Designing a minibinder against WhiB

We start with a minibinder of 89 residues that lays its second and third helices against the transcriptional regulator WhiB from Bifidobacterium.

The target: MSSAFDWRAKAACRDKDPELFFPVGNTGAAYQQIEEAKSVCRTCKVIDACLKCALDTNQDYGVWGGLSEDERRALKRRAMRARRSASMQLG

The starting design: PSLIERLRIIAENSDDIALLARGIKTGIIYVRENPYEQMRLADRVAAGDPEAEREFDYHDREKRATMHILKAINRRIEERKAELAAAAQ

Here is the predicted structure of the unmutated complex.
Amino acid sequence: MSSAFDWRAKAACRDKDPELFFPVGNTGAAYQQIEEAKSVCRTCKVIDACLKCALDTNQDYGVWGGLSEDERRALKRRAMRARRSASMQLG
Amino acid sequence: PSLIERLRIIAENSDDIALLARGIKTGIIYVRENPYEQMRLADRVAAGDPEAEREFDYHDREKRATMHILKAINRRIEERKAELAAAAQ
């Protein structure tokens, strides 16, 4: 019962070039590309669902849910620290 | 040959910017679409199914390898563009 409300169908990036969201350069052009991709994400009605998907599926590359890959890595590291602390308390 | 092997061959053997750019596009489409394969594994991974966990991790490794090759292809495109610009001066 998820396809009729599939957040992917409502994503603002849906009709954009997928290369915009996956920088492969290592220069200031990559920074500008990341910021352009984020500007598309900021108009997205399903930005939170997109980010959750990226975090749940370990998307270590590209701009998802308005965050760069580095920003998502930081979020995952924060979540892993919290999970390890809870596990150690239980056992 | 696997997608990664085909991309590596292109990266190592081509000076054709159009072919290199098609390689990047193909690889990015793979990396963008791969999470939907991982989403199909999500319930089994949450349940601790070790085969699902291995397959989920395999997809992570494949995406990492693919992205490393795409960055190499991009470097070759930039090198080739610089060579052509220098020759035009």

Along the binder's second helix, K25 forms salt bridges with target D17 and E19, while I28, V31 and R32 gather around target F22. Further on, P35, Q38 and M39 meet a patch of the target made of C53, T57, Q59 and W64. The third helix runs past target T57, Y61 and V24. Every structure and every effect on binding here comes from computation, with nothing measured in an experiment. Each mutant is built on the running best and compared with it.

1. We begin on the third helix, with F to M at position 56 and K to I at position 63. The phenylalanine rests on target T57, and the lysine hydrogen-bonds to target Q59. Predicted binding is about the same, so the starting design stays. M56 has no steady partner, and I63 leans on target Y61 instead of Q59. Either the old contacts matter little, or the new packing offsets their loss.

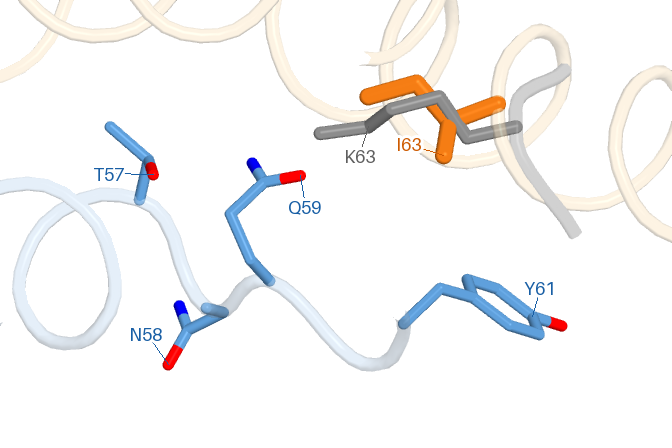
K to I at position 63 near target T57, Q59 and Y61, with the old side chain gray, the new one orange and target residues blue. The close-ups each come from a single predicted structure, whose polar contacts are dashed; a bond that most other predictions lack is treated as absent in the text.

2. Next come K to R at position 25, which pairs with target D17 and E19, and L to Y at position 70, which grazes target V24. This mutant is expected to be a weaker binder. R25 keeps only the bridge to D17, while Y70 touches target F22 and V24 and hydrogen-bonds to the F22 backbone. Losing E19 may outweigh those gains, though either mutation could be responsible.

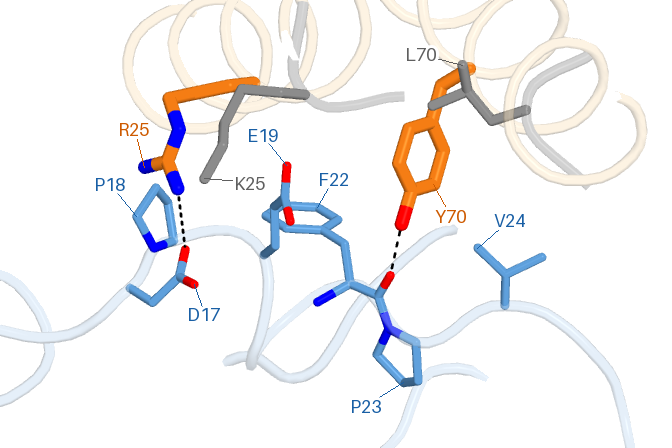
K to R at position 25 and L to Y at position 70, with target D17, E19, F22 and V24.

3. Now take two neighbors: K to Q at position 63, bonded to target Q59, and R to H at position 64, lying against target Y61. The pair is predicted to boost binding and gives us a new running best. Q63 keeps the hydrogen bond, and H64 stays on Y61 while adding a hydrogen bond to target D60. Binder R32 and K71 also pick up target P18 and Y61, respectively. The histidine's bond is a plausible contributor, but the two mutations share the credit.

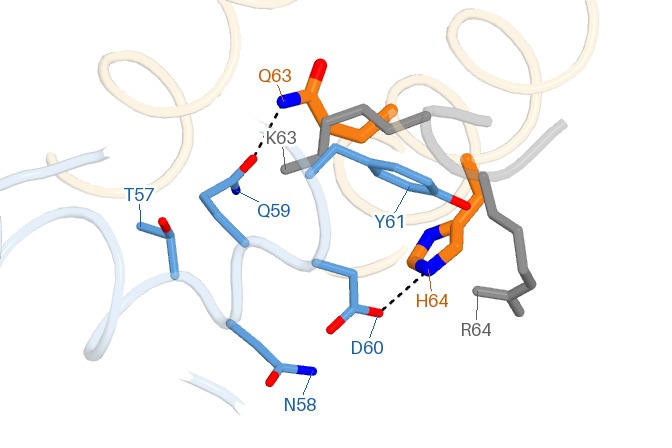
K to Q at position 63 and R to H at position 64, with target Q59, D60 and Y61.

4. On the second helix we have A to R at position 21, which brushes target E19, and I to R at position 28, which sits on target P18, E19 and F22. The mutant is predicted to bind far more weakly. R21 finds no lasting contact. R28 gains a salt bridge to E19 and a bond to the F22 backbone, but stops packing against F22, and binder K25 loses target D17. The new polar contacts seem a poor trade for a hydrophobic fit.

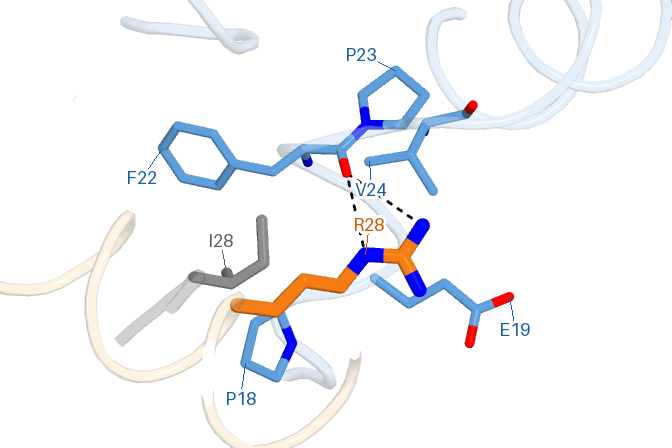
I to R at position 28, with target P18, E19 and F22.

5. Here the mutations are Q to N at position 38 and F to L at position 56. Both old residues touch target T57, and the glutamine also hydrogen-bonds to target Q59. The result is inferior by the score. L56 leaves T57; N38 stays there, but both it and binder Q63 lose their bonds to Q59. Since the first mutant tolerated losing the contact at 56, the shorter amide at 38 is the likelier culprit.

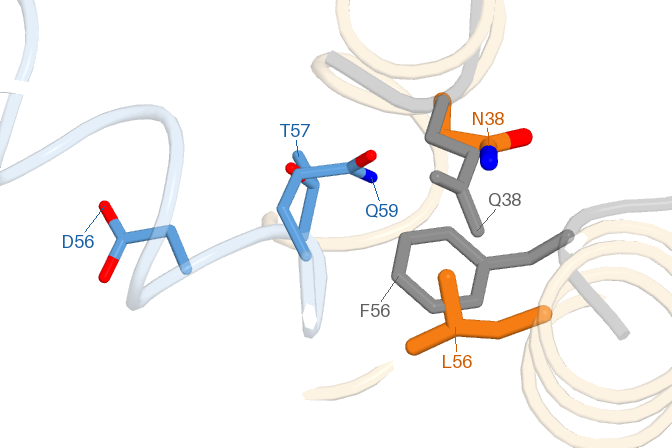
Q to N at position 38 and F to L at position 56, with target D56, T57 and Q59.

6. This mutant combines Q to K at position 63, restoring the lysine beside target Q59, with I to M at position 73, which has no stable target contact. Together they are predicted to diminish binding. K63 bonds to Q59 as the glutamine did, and M73 stays out of contact, but binder R32 and K71 let go of target P18 and Y61. A subtle shift in seating might be the cost, although new hydrogen bonds elsewhere blur that explanation.

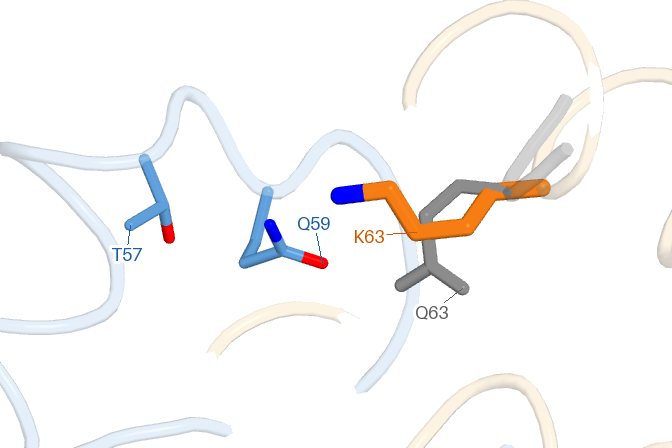
Q to K at position 63, with target T57 and Q59.

7. Further along the third helix come M to F at position 67, on target Y61, and N to V at position 74, on target V24. We get what is expected to be a much weaker binder. F67 touches target F22 as well as Y61, and V74 remains on V24, but binder K71 loses V24. Valine suits helices rather poorly and may disturb this end, though the contacts hardly account for so large a drop.

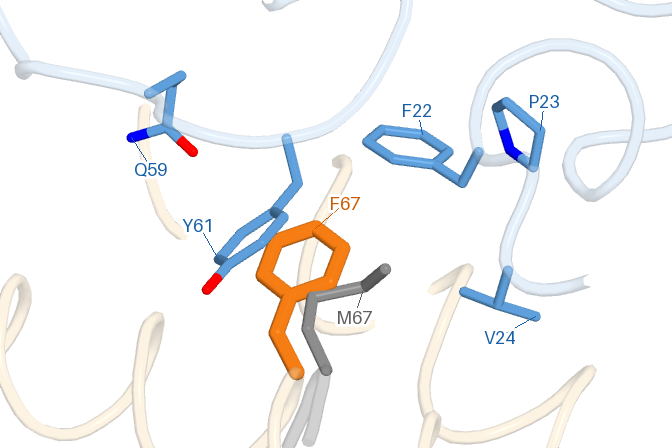
M to F at position 67, with target F22, V24 and Y61.

8. Back on the second helix, consider P to A at position 35, touching target Q59 and W64, and M to F at position 39, touching target C53 and T57. This mutant is predicted to bind more tightly and becomes the running best. A35 keeps only W64, but F39 spreads across target W7, C53, A54, T57, Q59 and W64, while binder Y36 gives up W7 and C53. The ring probably fills this largely hydrophobic patch better, and removing proline may also ease the helix. We cannot separate the two effects.

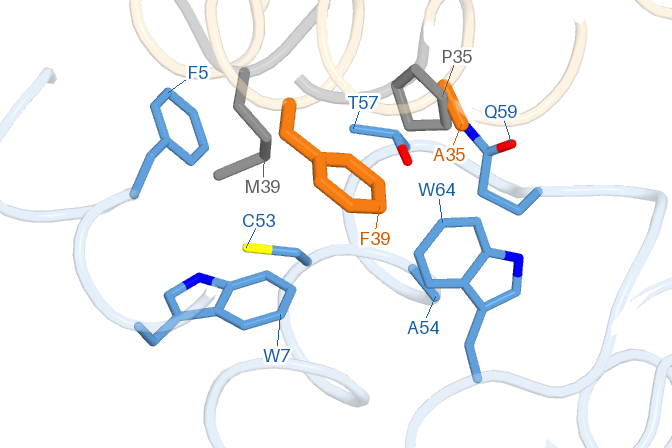
P to A at position 35 and M to F at position 39, with target W7, C53, A54, T57, Q59 and W64.

9. Next are E to K at position 51, which has no regular target partner, and F to Y at position 56, on target T57. The prediction hardly moves, and neither is kept. K51 makes no steady contact either. Y56 holds T57 and adds a hydrogen bond to its backbone, which may only repay the cost of displacing water.

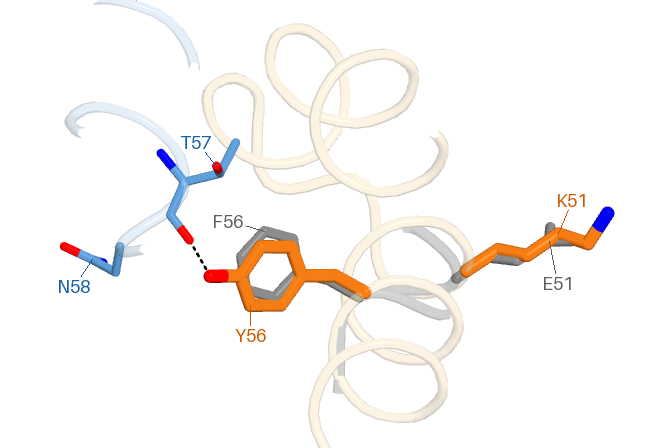
E to K at position 51 and F to Y at position 56, with target T57 and N58.

10. We turn to I to V at position 29, skimming target P18, and R to W at position 40, resting on target F5. Binding is expected to be much the same, so the running best stands. V29 still skims P18, and W40 reaches target M1 as well as F5. A chain end is often mobile, so touching it may be worth little.

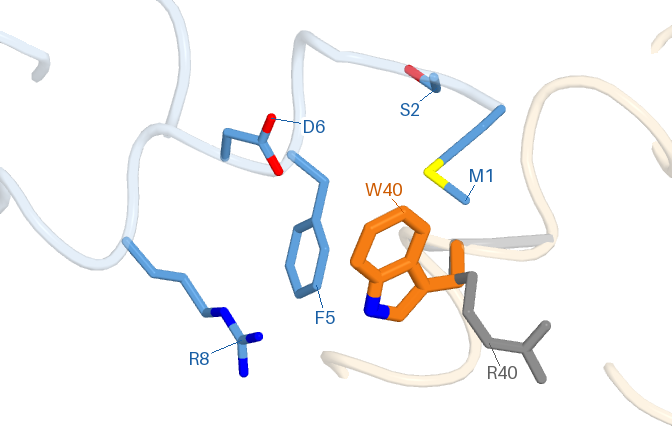
R to W at position 40, with target M1, F5 and R8.

11. Now we pair A to W at position 35, against target W64, with K to L at position 71, against target V24. The mutant is far inferior by the score. It cannot be placed reliably on the target, so we have no new contacts to read. Tryptophan may be too bulky for the space by W64, but the loss of the lysine could matter too.

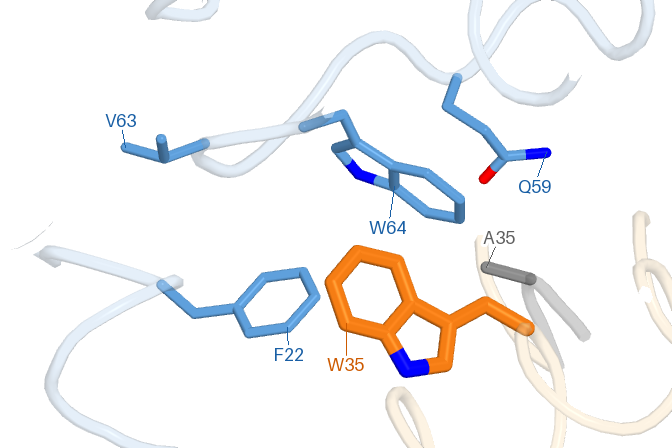
A to W at position 35, with target F22, Q59 and W64.

12. I to V at position 29, at the edge of target P18, returns alongside Y to F at position 36, which lies on target R8 and W64. Predicted binding is essentially unchanged, and neither carries forward. Both new residues keep the old contacts, though binder R40 slips off target F5. The tyrosine hydroxyl appears dispensable, with the ring doing the packing.

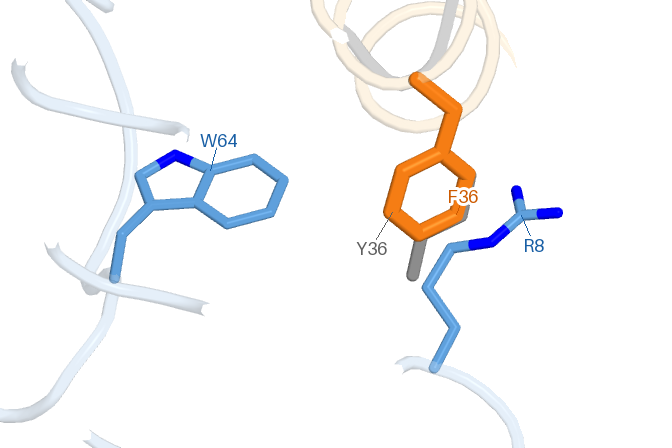
Y to F at position 36, with target R8 and W64.

13. Then comes A to I at position 35, on target W64, with R to K at position 76, which makes no steady target contact. By the score this ties with the running best, which stays. K76 remains unengaged. I35 adds target F22 and Q59, but binder Q38 and H64 lose their packing on target T57 and D60, respectively, so gains and losses may cancel.

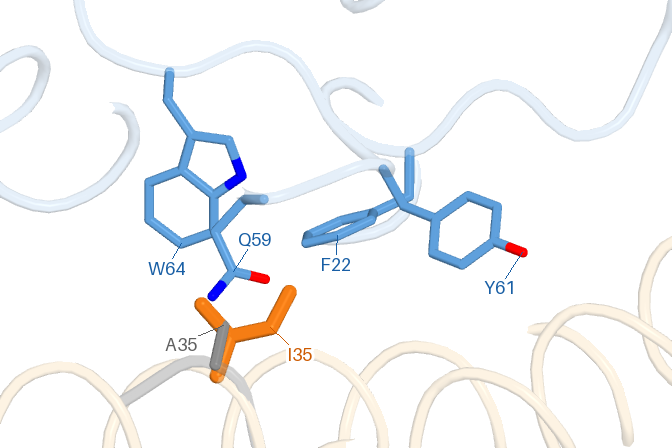
A to I at position 35, with target F22, Q59 and W64.

14. Take I to K at position 28, seated on target P18, E19 and F22, and Q to Y at position 63, by now only brushing target Q59 and Y61. The combination is predicted to diminish binding sharply. K28 keeps its neighbors and bonds to the backbones of E19 and F22, while Y63 packs and bonds with Q59 and Y61. However, binder I24 loses its contact with E19, and binder K25 its salt bridge there. As with arginine, a positive charge at 28 may upset the neighboring lysine's pairing.

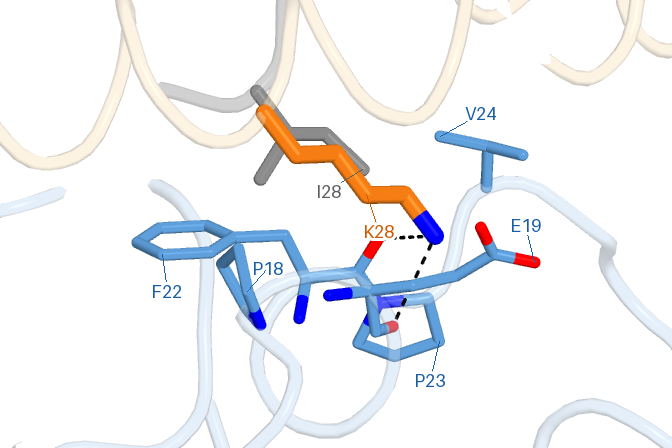
I to K at position 28, with target P18, E19 and F22.

15. Here we have I to L at position 24, on target E19, and M to W at position 67, on target Y61. The mutant is expected to bind about equally well and is not adopted. W67 covers target F22, P23, V24 and Y61, whereas L24 only grazes E19 and V24, and binder K25 loses its bridge to E19. These changes may offset each other. There does seem to be room for a large ring at 67.

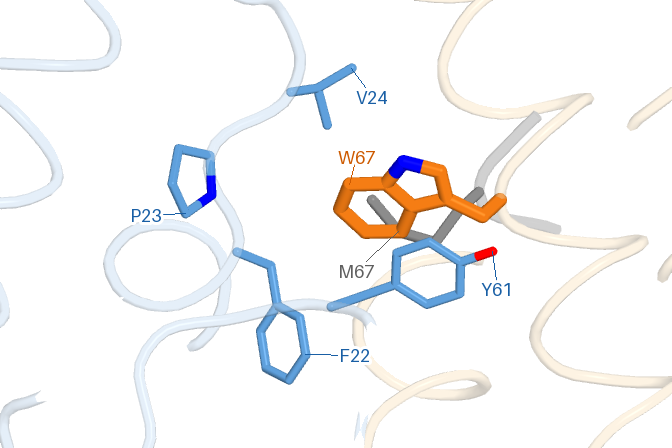
M to W at position 67, with target F22, P23, V24 and Y61.

16. Now I to V at position 28, on target P18, E19 and F22, joins Q to K at position 63, lightly touching target Q59 and Y61. Predicted binding holds level, leaving the running best in place. V28 keeps the isoleucine's contacts, suggesting that a smaller branched hydrophobe suffices. K63 hydrogen-bonds to Q59, and its acceptance here cautions against blaming lysine alone for the sixth mutant.

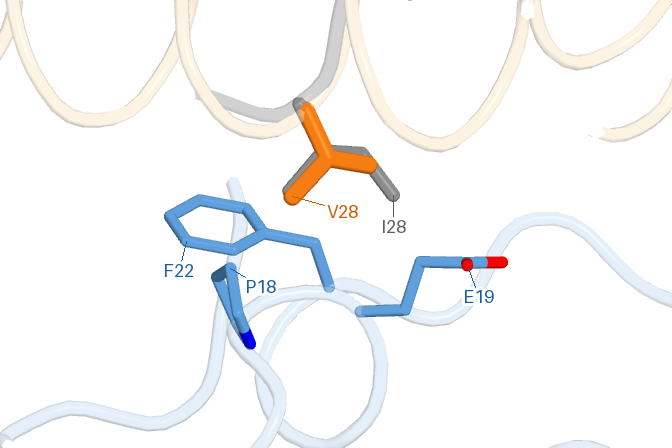
I to V at position 28, with target P18, E19 and F22.

17. Consider A to H at position 35, against target W64, with N to V at position 74, against target V24. This mutant is predicted to bind much more weakly. H35 touches target F22, Q59 and W64 and bonds to Q59 and the Y61 backbone, and V74 stays on V24, but binder I24, Q38 and H64 each lose packing. Histidine may shift the binder's seating. Yet both mutants carrying V74 fall steeply, which casts suspicion on the valine without isolating it.

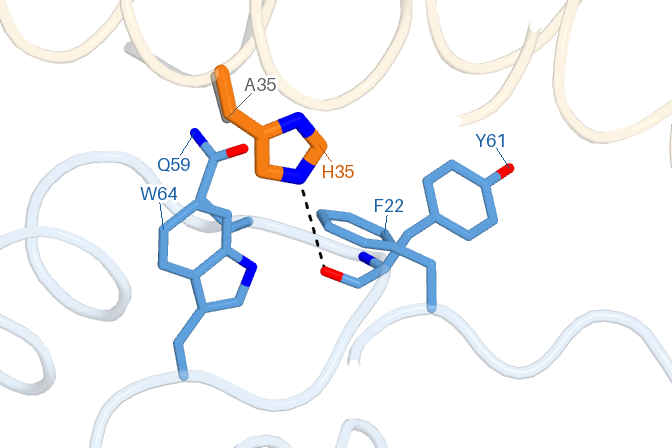
A to H at position 35, with target F22, Q59, Y61 and W64.

The overall best is therefore the eighth mutant, predicted to bind far more tightly than the starting design, with a confidently modelled interface. It carries P to A at position 35, M to F at position 39, K to Q at position 63 and R to H at position 64.

Its sequence: PSLIERLRIIAENSDDIALLARGIKTGIIYVRENAYEQFRLADRVAAGDPEAEREFDYHDREQHATMHILKAINRRIEERKAELAAAAQ

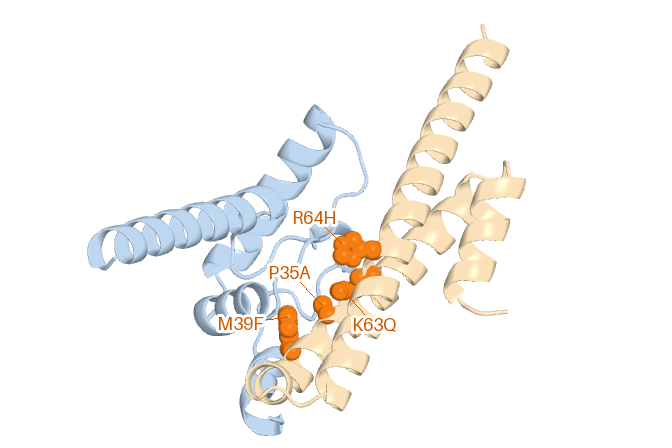
The whole final complex, with the target pale blue, the binder pale orange and the side chains that differ from the start as orange spheres.

So what does WhiB want from a binder? On the second helix, the predictions favor lysine at 25 for target D17 and E19, and isoleucine or valine at 28 against target P18 and F22. They favor phenylalanine at 39, among target W7, C53 and W64, together with alanine at 35, where isoleucine is also tolerated. Either tyrosine or phenylalanine serves at 36, and glutamine at 38 has the reach for target Q59. On the third helix, they favor glutamine at 63 paired with histidine at 64, which meets target D60 and Y61, then methionine or perhaps tryptophan at 67, and the original lysine at 71 and asparagine at 74 beside target V24.

The predictions argue against a positive charge at 28, tryptophan or histidine at 35, and valine at 74, though each was seen only alongside another mutation. And extra contacts alone are a poor guide: several mutants gain them at one spot, lose established ones elsewhere, and are predicted to bind no better or far worse.